# Mutating a minibinder against a DUF484 family protein

Our target is a DUF484 family protein from Pseudomonadota.

Target sequence: MTATLDSSTVAQYLTDHPGFFEEHAGLLGDVKLSSPLTGRTVSLQERQMEVMRDKYKALELRMSNLSRLADENLAIANKFHKWNQILLQAGKDADLPRTLADGLQTTFDVPQVTVRLWQTAEQYAGAWFTQEVSGDARMFANSLLAPYCGSNHDFEAVRWLDDAGKVLSTAILPLRVPGKGGPAFGLLILGSPQAERFTSEMATDFLVHIGETASAALLSLRAPA

Starting binder sequence: DRKERIRRILENFLSFLQSMKARFKEKNKDIDNDSLPDRALKKEIVKQMEESLEETKEEIKKV

Here is the predicted structure of the unmutated complex.
């Protein structure tokens, strides 16, 4: 008779008879198991306490990690919100390029930021942000399908920064009319003396959003179609 | 004009918030299998993101 009981049959019986341990309450303390934590023989109740402690430790680690991720996301969102507030409070359109660049420096702690625009309305022909833009720089901007993020390879556009010689890493963001896939109308340049600040492994999603916000803010400076 | 600039900026910020929410949900897609406290924390974080989204939508309506 005893050779016919297997673990599946016993498990099914216990599942089907929830009153079993009420009828045999002493078994909870009498059944002995091996603890995978200590190697000692423990009761079923003691083993259950070990399992619960392990689950609490795992939960505490997951809760700590979720709290950290929430704090990081909130910090990024607050920086974008602050930068947007700066842009929304800007007065004249002619001041937008400086306001945008200075705002990036202060809100995202970027050491150097500049911008250049082309195909601008006639009133901006003498403005600082339309000067020194070569045909080669425009062709380079048009070739960028996504933001560049990496080492400064002595890019012409990086030379627009005041202390270009100190730039070890850079982000170069093309400015385009949303939704067209057309030619760039400008470049936004971020520079850092720290080689690790802008790495090719950095998530480009945030740089794309920065470029899209800058494009949206600067659209009004373009020449009429 | 200035109103159209403000609208464009707010719409891009709304898109950014939606992207952040989507990234959080993807990194935390096992929410149904989480313990009750862990599920509650994840739900509160998503709620805060949704409140920020609604605030941004209301600002767009004011433009």
């Amino acid at each position: 008779m005893t050779a016919t009981l297997d673990s599946s049959t016993v498990a099914q019986y216990l599942t089907d008879h929830p009153g079993f341990f009420e009828e045999h309450a002493g078994l909870l303390g009498d059944v002995k198991l091996s603890s995978p934590l200590t190697g000692r023989t423990v009761s079923l109740q003691e083993r259950q306490m070990e399992v619960m402690r392990d689950k609490y430790k795992a939960l505490e680690l997951r809760m700590s990690n979720l709290s950290r991720l929430a704090d990081e996301n909130l910090a990024i969102a607050n920086k974008f919100h602050k930068w947007n507030q700066i842009l929304l409070q800007a007065g004249k359109d002619a001041d937008l390029p400086r306001t945008l660049a200075d705002g990036l420096q202060t809100t995202f702690d970027v050491p150097q930021v500049t911008v250049r625009l082309w195909q601008t309305a006639e009133q901006y022909a003498g403005a600082w942000f339309t000067q020194e833009v070569s045909g080669d720089a425009r062709m380079f901007a048009n070739s960028l399908l996504a933001p560049y993020c990496g080492s400064n390879h002595d890019f012409e556009a990086v030379r627009w920064l005041d202390d270009a010689g100190k730039v070890l890493s850079t982000a170069i963001l093309p400015l385009r009319v949303p939704g067209k896939g057309g030619p760039a109308f400008g470049l936004l340049i971020l520079g850092s003396p720290q080689a690790e600040r802008f790495t090719s492994e950095m998530a480009t999603d945030f740089l794309v959003h920065i470029g899209e916000t800058a494009s949206a803010a600067l659209l009004s400076l373009r020449a009429p179609a | 004009d200035r109103k159209e600039r403000i609208r464009r900026i707010l719409e891009n910020f709304l898109s950014f918030l939606q992207s952040m929410k989507a990234r959080f949900k993807e990194k935390n897609k096992d929410i149904d299998n989480d313990s009750l406290p862990d599920r509650a924390l994840k739900k509160e974080i998503v709620k805060q993101m949704e409140e920020s989204l609604e605030e941004t939508k209301e600002e767009i309506k004011k433009v």

Nothing here has been tested at the bench: every structure and every change in binding is a model's prediction.

## Trial 1: R5G and F16I

We begin with two mutations in the binder's first helix, R5G and F16I. Arg5 forms a salt bridge with the target's Asp93, hydrogen-bonds to its backbone at Ala90 and leans on Leu96 and Ala217. Phe16 nestles among the target's Ile76, Ala77, Phe80, Phe206 and His209.

The pair ranks lower, so the starting design remains the parent sequence. The variant cannot be placed reliably on the target, leaving no new contacts to read. Glycine may loosen the helix, and isoleucine may underfill the ring's site, but we cannot separate the two effects.

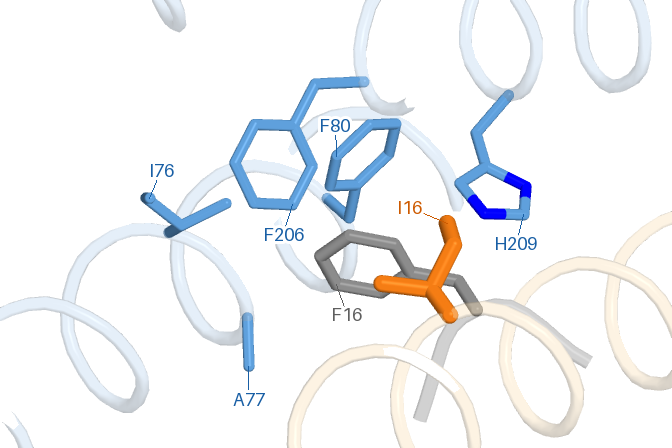
F16I, with the old side chain in gray, the new one in orange, and target residues Ile76, Ala77, Phe80, Phe206 and His209 in blue. Each close-up shows one of several predicted models, with close polar atoms joined by dashes; the discussion ignores those that don't recur across predictions.

## Trial 2: N28T

Farther along that helix, N28T replaces an asparagine that only grazes the target's Leu66.

Computed binding goes up sharply, and N28T enters the parent sequence. Thr28 rests against Leu66, as the binder's Ile31 and Ile45 now do, while its Phe24 reaches the target's Leu69. Threonine's methyl group probably suits a leucine better than a polar amide does, letting the neighboring side chains close in.

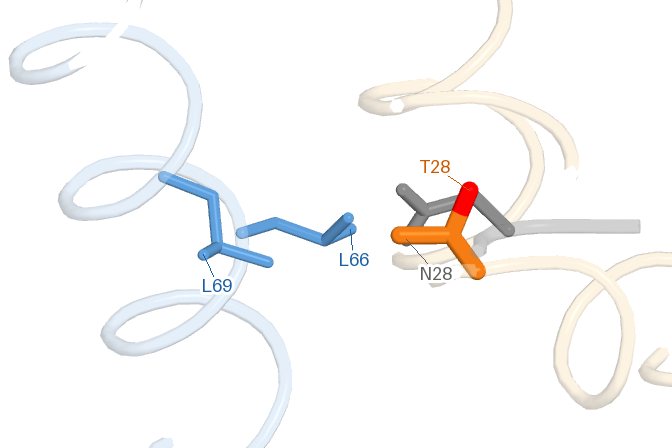
N28T beside the target's Leu66 and Leu69.

## Trial 3: I9V and M49R

Now take one mutation in each helix, I9V and M49R. Ile9, in the first, touches the target's Asn84, Leu88, Thr213 and Ala217. Met49, in the second, lies against the target's Asn73.

The result is a large predicted loss, and neither is kept. The shorter Val9 no longer reaches Thr213, while Arg49 stays on Asn73 and adds a hydrogen bond to it. The cost could come from a gap at position 9, a poorly accommodated charge at 49, or both.

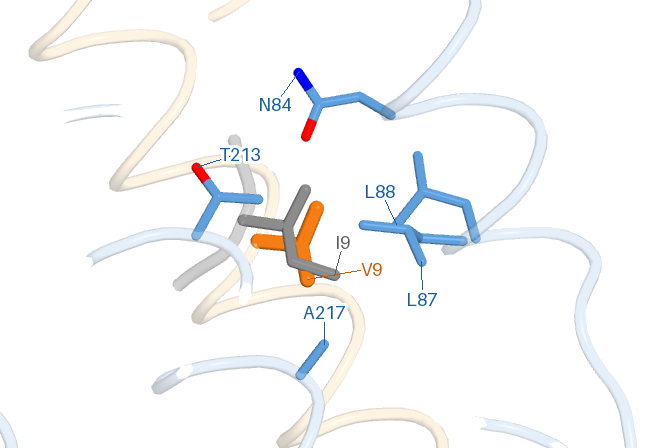
I9V among the target's Asn84, Leu87, Leu88, Thr213 and Ala217.

## Trial 4: I31W

At the end of the first helix, I31W puts a bulky ring where isoleucine touches the target's Leu66.

This is predicted to be neutral, so Ile31 stays. Trp31 holds on to Leu66 and spreads to the target's Arg62 and Asn65. The position evidently has room, but covering those polar neighbors seems to add little.

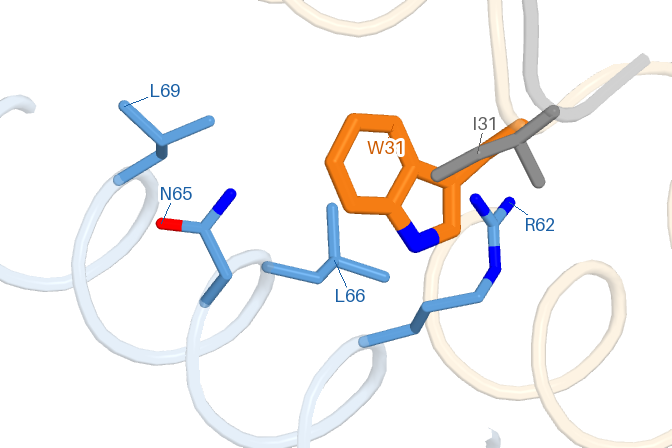
I31W with the target's Arg62, Asn65, Leu66 and Leu69.

## Trial 5: P37L

Over at the start of the second helix, P37L replaces a proline that sits against the target's Leu59.

The variant ranks far lower and is set aside. Leu37 still touches Leu59, so the contacts offer little explanation. The binder's adjacent Asp38 does lose touch with Leu59, which may mean that the longer side chain displaces this end of the helix.

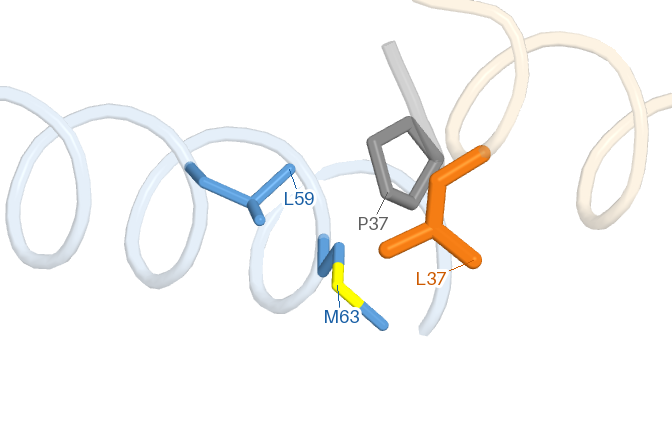
P37L near the target's Leu59 and Met63.

## Trial 6: M20N

In the middle of the first helix, Met20 lies against the target's Asn73 and Ala77. M20N makes it shorter and polar.

Computed binding holds about level, and the parent sequence is unchanged. Asn20 hydrogen-bonds to both the side chain and the backbone of Asn73. Those bonds plausibly make up for the methionine's lost packing.

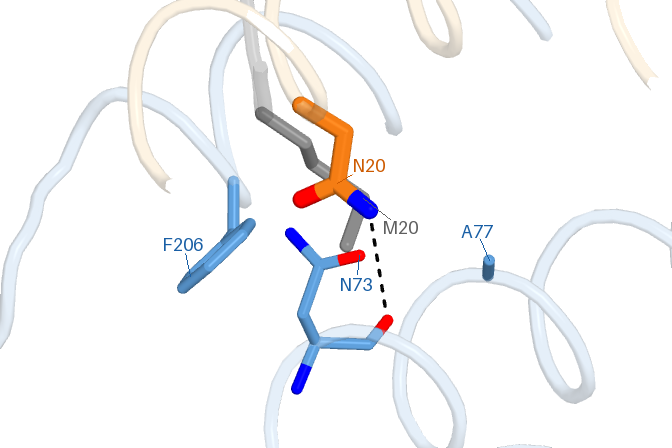
M20N with the target's Asn73, Ala77 and Phe206.

## Trial 7: F24L

One turn along, Phe24 spans the target's Leu66 and Leu69. F24L keeps the position hydrophobic and removes the ring.

The mutation is predicted to be strongly deleterious, so we keep Phe24. Leu24 reaches Leu69 but lets go of Leu66. Being greasy is apparently not enough here: this patch seems to need the breadth of an aromatic ring.

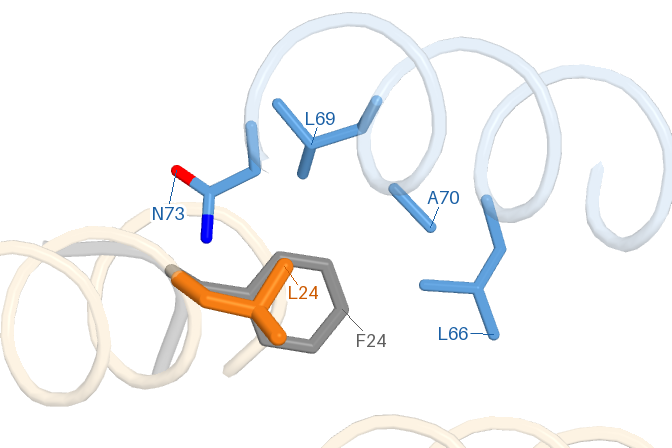
F24L facing the target's Leu66, Leu69, Ala70 and Asn73.

## Trial 8: D38L

Back in the second helix, Asp38 touches the target's Leu59 and forms a salt bridge with its Arg62. D38L exchanges the charge for a hydrocarbon of similar shape.

We get a predicted gain, and D38L joins the parent sequence. Leu38 settles against Leu59, Arg62 and Met63 on the target, and the binder's Pro37 now reaches Met63 too. Burying this largely nonpolar surface is probably worth more than a salt bridge that has to compete with water.

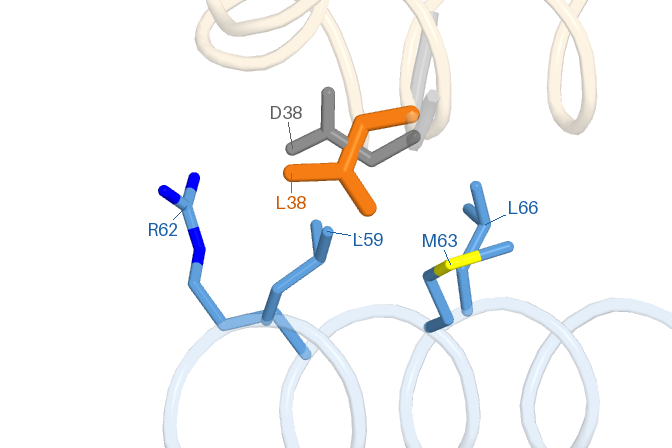
D38L with the target's Leu59, Arg62, Met63 and Leu66.

## Trial 9: P37V

Next door, P37V changes the proline that now contacts both Leu59 and Met63 of the target.

The variant ranks about level with the parent sequence, which keeps Pro37. Val37 retains only Met63. So proline itself is not essential, and compact valine may fit where leucine did not. Bear in mind, though, that leucine was tried with a different neighbor at position 38.

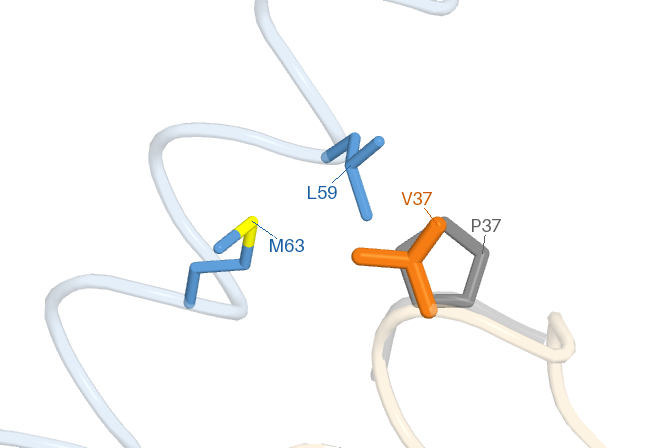
P37V beside the target's Leu59 and Met63.

## Trial 10: L38W

With L38W we enlarge the leucine lying against the target's Leu59, Arg62 and Met63.

Computed binding goes down steeply, and Leu38 stays. Trp38 touches Leu59 and Met63 and even hydrogen-bonds to the Leu59 backbone, but it leaves Arg62, and the binder's Pro37 loses its hold on the target. The likely trouble is bulk, with the indole prying its neighbor away.

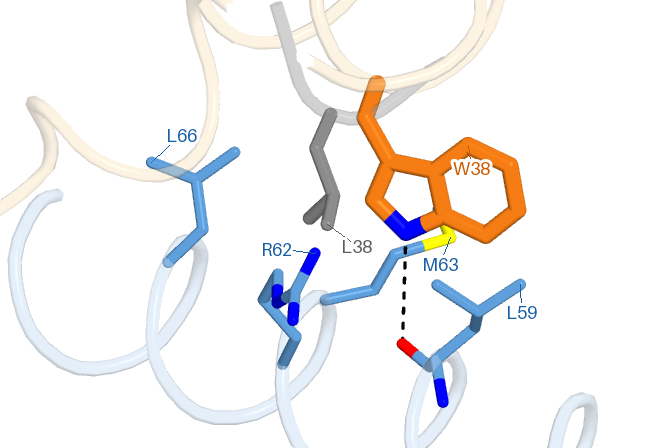
L38W among the target's Leu59, Arg62, Met63 and Leu66.

## Trial 11: F24Y

F24Y adds a hydroxyl to the first-helix ring that, in the current parent sequence, rests on the target's Leu66.

The predicted effect is neutral, and the mutation is not carried forward. Tyr24 hydrogen-bonds to the backbone of Leu66 and lies against the target's Leu69 and Ala70. Compare that with leucine at this position: the ring appears to be what matters, with the hydroxyl optional.

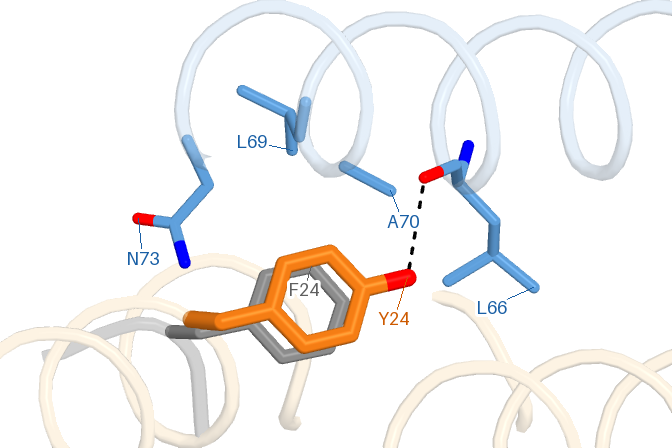
F24Y with the target's Leu66, Leu69, Ala70 and Asn73.

## Trial 12: M49T

On the second helix, M49T shortens the methionine that touches the target's Asn73.

There is no clear predicted gain or loss, so Met49 remains. Thr49 makes no lasting contact with the target, which suggests that the methionine contributes little. This doesn't settle trial 3, since removing a contact is different from introducing a charge.

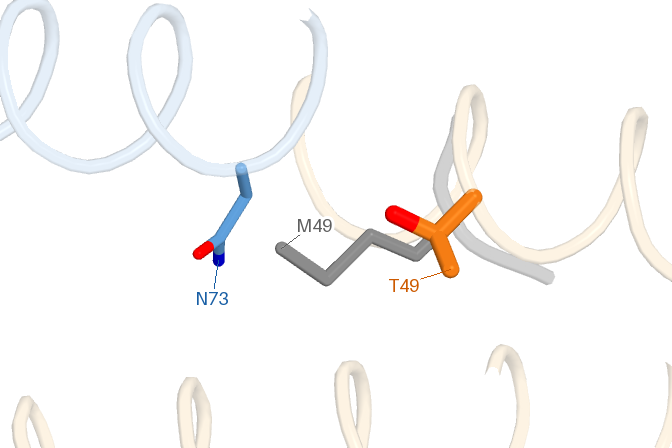
M49T near the target's Asn73.

## Trial 13: R5M and M20Q

Here are two first-helix mutations together, R5M and M20Q. Arg5 pairs with the target's Asp93 and leans on Leu96 and Ala217, while Met20 touches the target's Asn73, Ile76 and Ala77.

The pair is superior by the score, and both enter the parent sequence. Met5 keeps only Ala217, and Gln20 lies against Asn73 and hydrogen-bonds to its backbone. Between them, the binder's Ile9 picks up the target's Thr213, and its Asn12 shifts from the target's Glu212 to His209. The helix may be seating itself better, but we cannot credit either mutation alone.

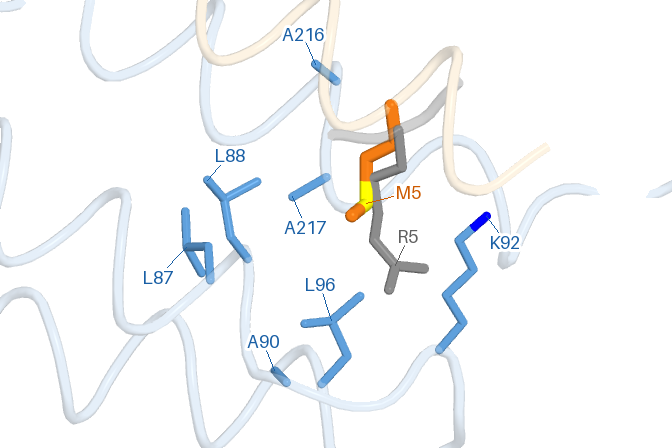
R5M with nearby target residues, including Leu88, Ala90, Leu96 and Ala217.

## Trial 14: F16S

F16S puts a small polar residue at the center of the first helix. Phe16 contacts the target's Ile76, Ala77, Phe80, Phe206 and His209, and its backbone hydrogen-bonds to that histidine.

This variant is far inferior by the score, and we retain Phe16. Ser16 reaches only Phe80 and His209. Most likely, losing the ring leaves a hydrophobic pocket largely empty.

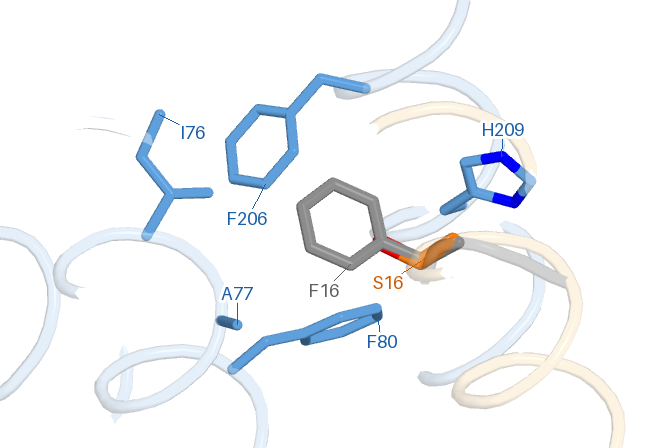
F16S among the target's Ile76, Ala77, Phe80, Phe206 and His209.

## Trial 15: D1S and I6T

We move to the binder's amino terminus for D1S and I6T. Asp1, just ahead of the first helix, hydrogen-bonds through its backbone to the target's Lys92, and Ile6 touches the target's Leu88.

Together they are predicted to be neutral, and neither is adopted. Both contacts survive. That makes chemical sense, because a backbone bond needs no particular side chain, and threonine can still offer Leu88 a methyl group.

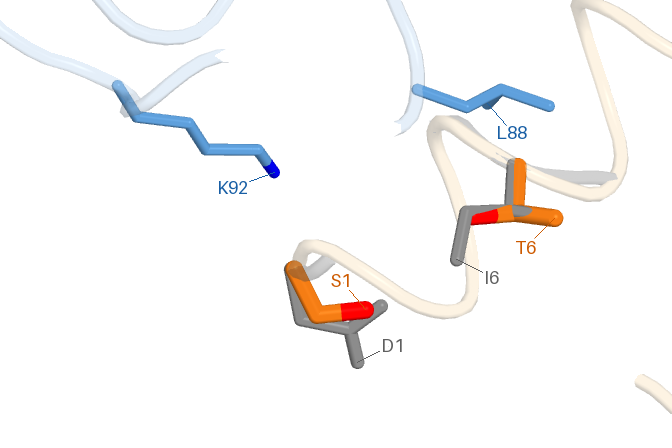
I6T and D1S with the target's Leu88 and Lys92.

## Trial 16: R2M

At the start of the first helix, Arg2 hydrogen-bonds to the target's backbone at Leu88 and Ala90 and lies along its Lys92. R2M keeps a long side chain without the charge.

Computed binding hardly moves, so Arg2 stays. Met2 preserves the Lys92 contact and gives up the hydrogen bonds. At this edge of the interface, water may replace them cheaply.

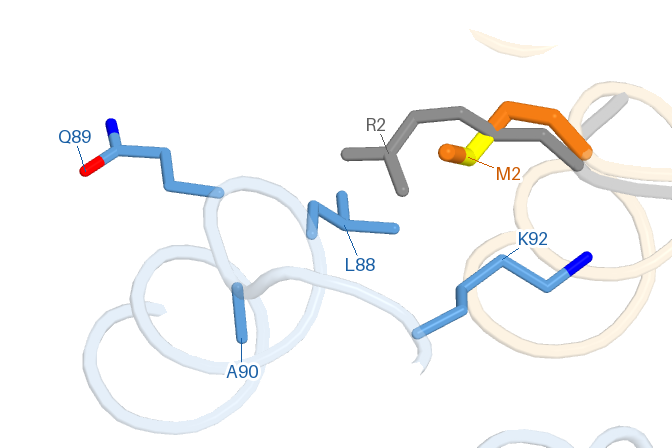
R2M beside the target's Leu88, Gln89, Ala90 and Lys92.

## Trial 17: Q20L

Q20L swaps leucine for the first-helix glutamine that touches the target's Asn73 and bonds to its backbone.

The two versions rank about equally, and we keep Gln20. Leu20 leaves Asn73 for the target's Ile76, again apparently trading hydrogen bonding evenly for packing. This tolerance hints that R5M mattered in trial 13, although that mutation is never tested alone.

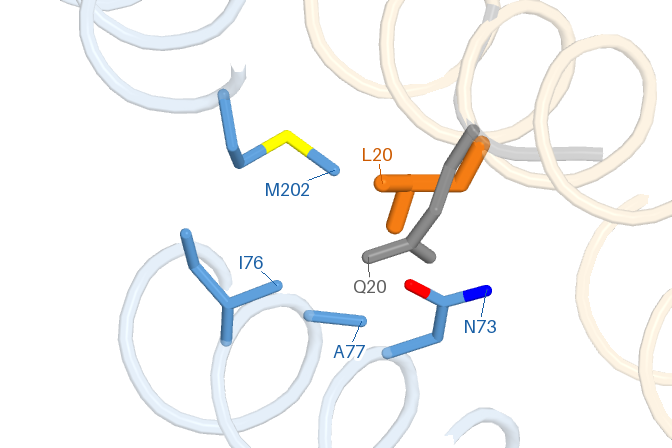
Q20L with the target's Asn73, Ile76, Ala77 and Met202.

## What this target wants from a binder

The best design overall carries R5M, M20Q, N28T and D38L, and it ranks far higher than the start.

Final binder sequence: DRKEMIRRILENFLSFLQSQKARFKEKTKDIDNDSLPLRALKKEIVKQMEESLEETKEEIKKV

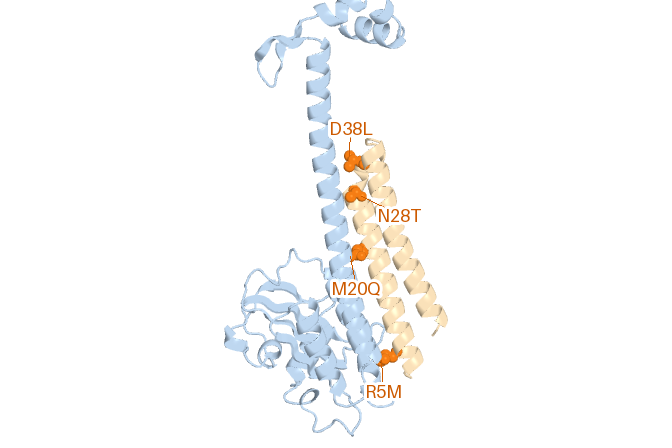
The whole final complex, with the target in pale blue, the binder in pale orange and the side chains that differ from the start as orange spheres.

So what do the predictions favor? Mostly, well-fitted nonpolar side chains. The binder's first helix needs a large hydrophobic residue, here Phe16, in the pocket around the target's Phe80 and Phe206. Its Ile9 and Phe13 extend that face, though their individual contributions are untested. Around the target's Leu66 and Leu69, the predictions favor an aromatic ring at binder position 24 and threonine over asparagine at 28. Against the target's Leu59 and Met63, they favor leucine at 38 beside a compact proline or valine at 37.

Binder positions 1, 2, 6, 20 and 31 tolerate the substitutions we have seen, 49 accepts threonine, and 5 can do without its salt bridge.

The predictions argue against removing the rings at 16 and 24, crowding the second helix with leucine at 37 or tryptophan at 38, and combining valine at 9 with arginine at 49. An extra hydrogen bond is no promise of a gain: on this target, computed binding seems to depend more on how well each side chain fills its site.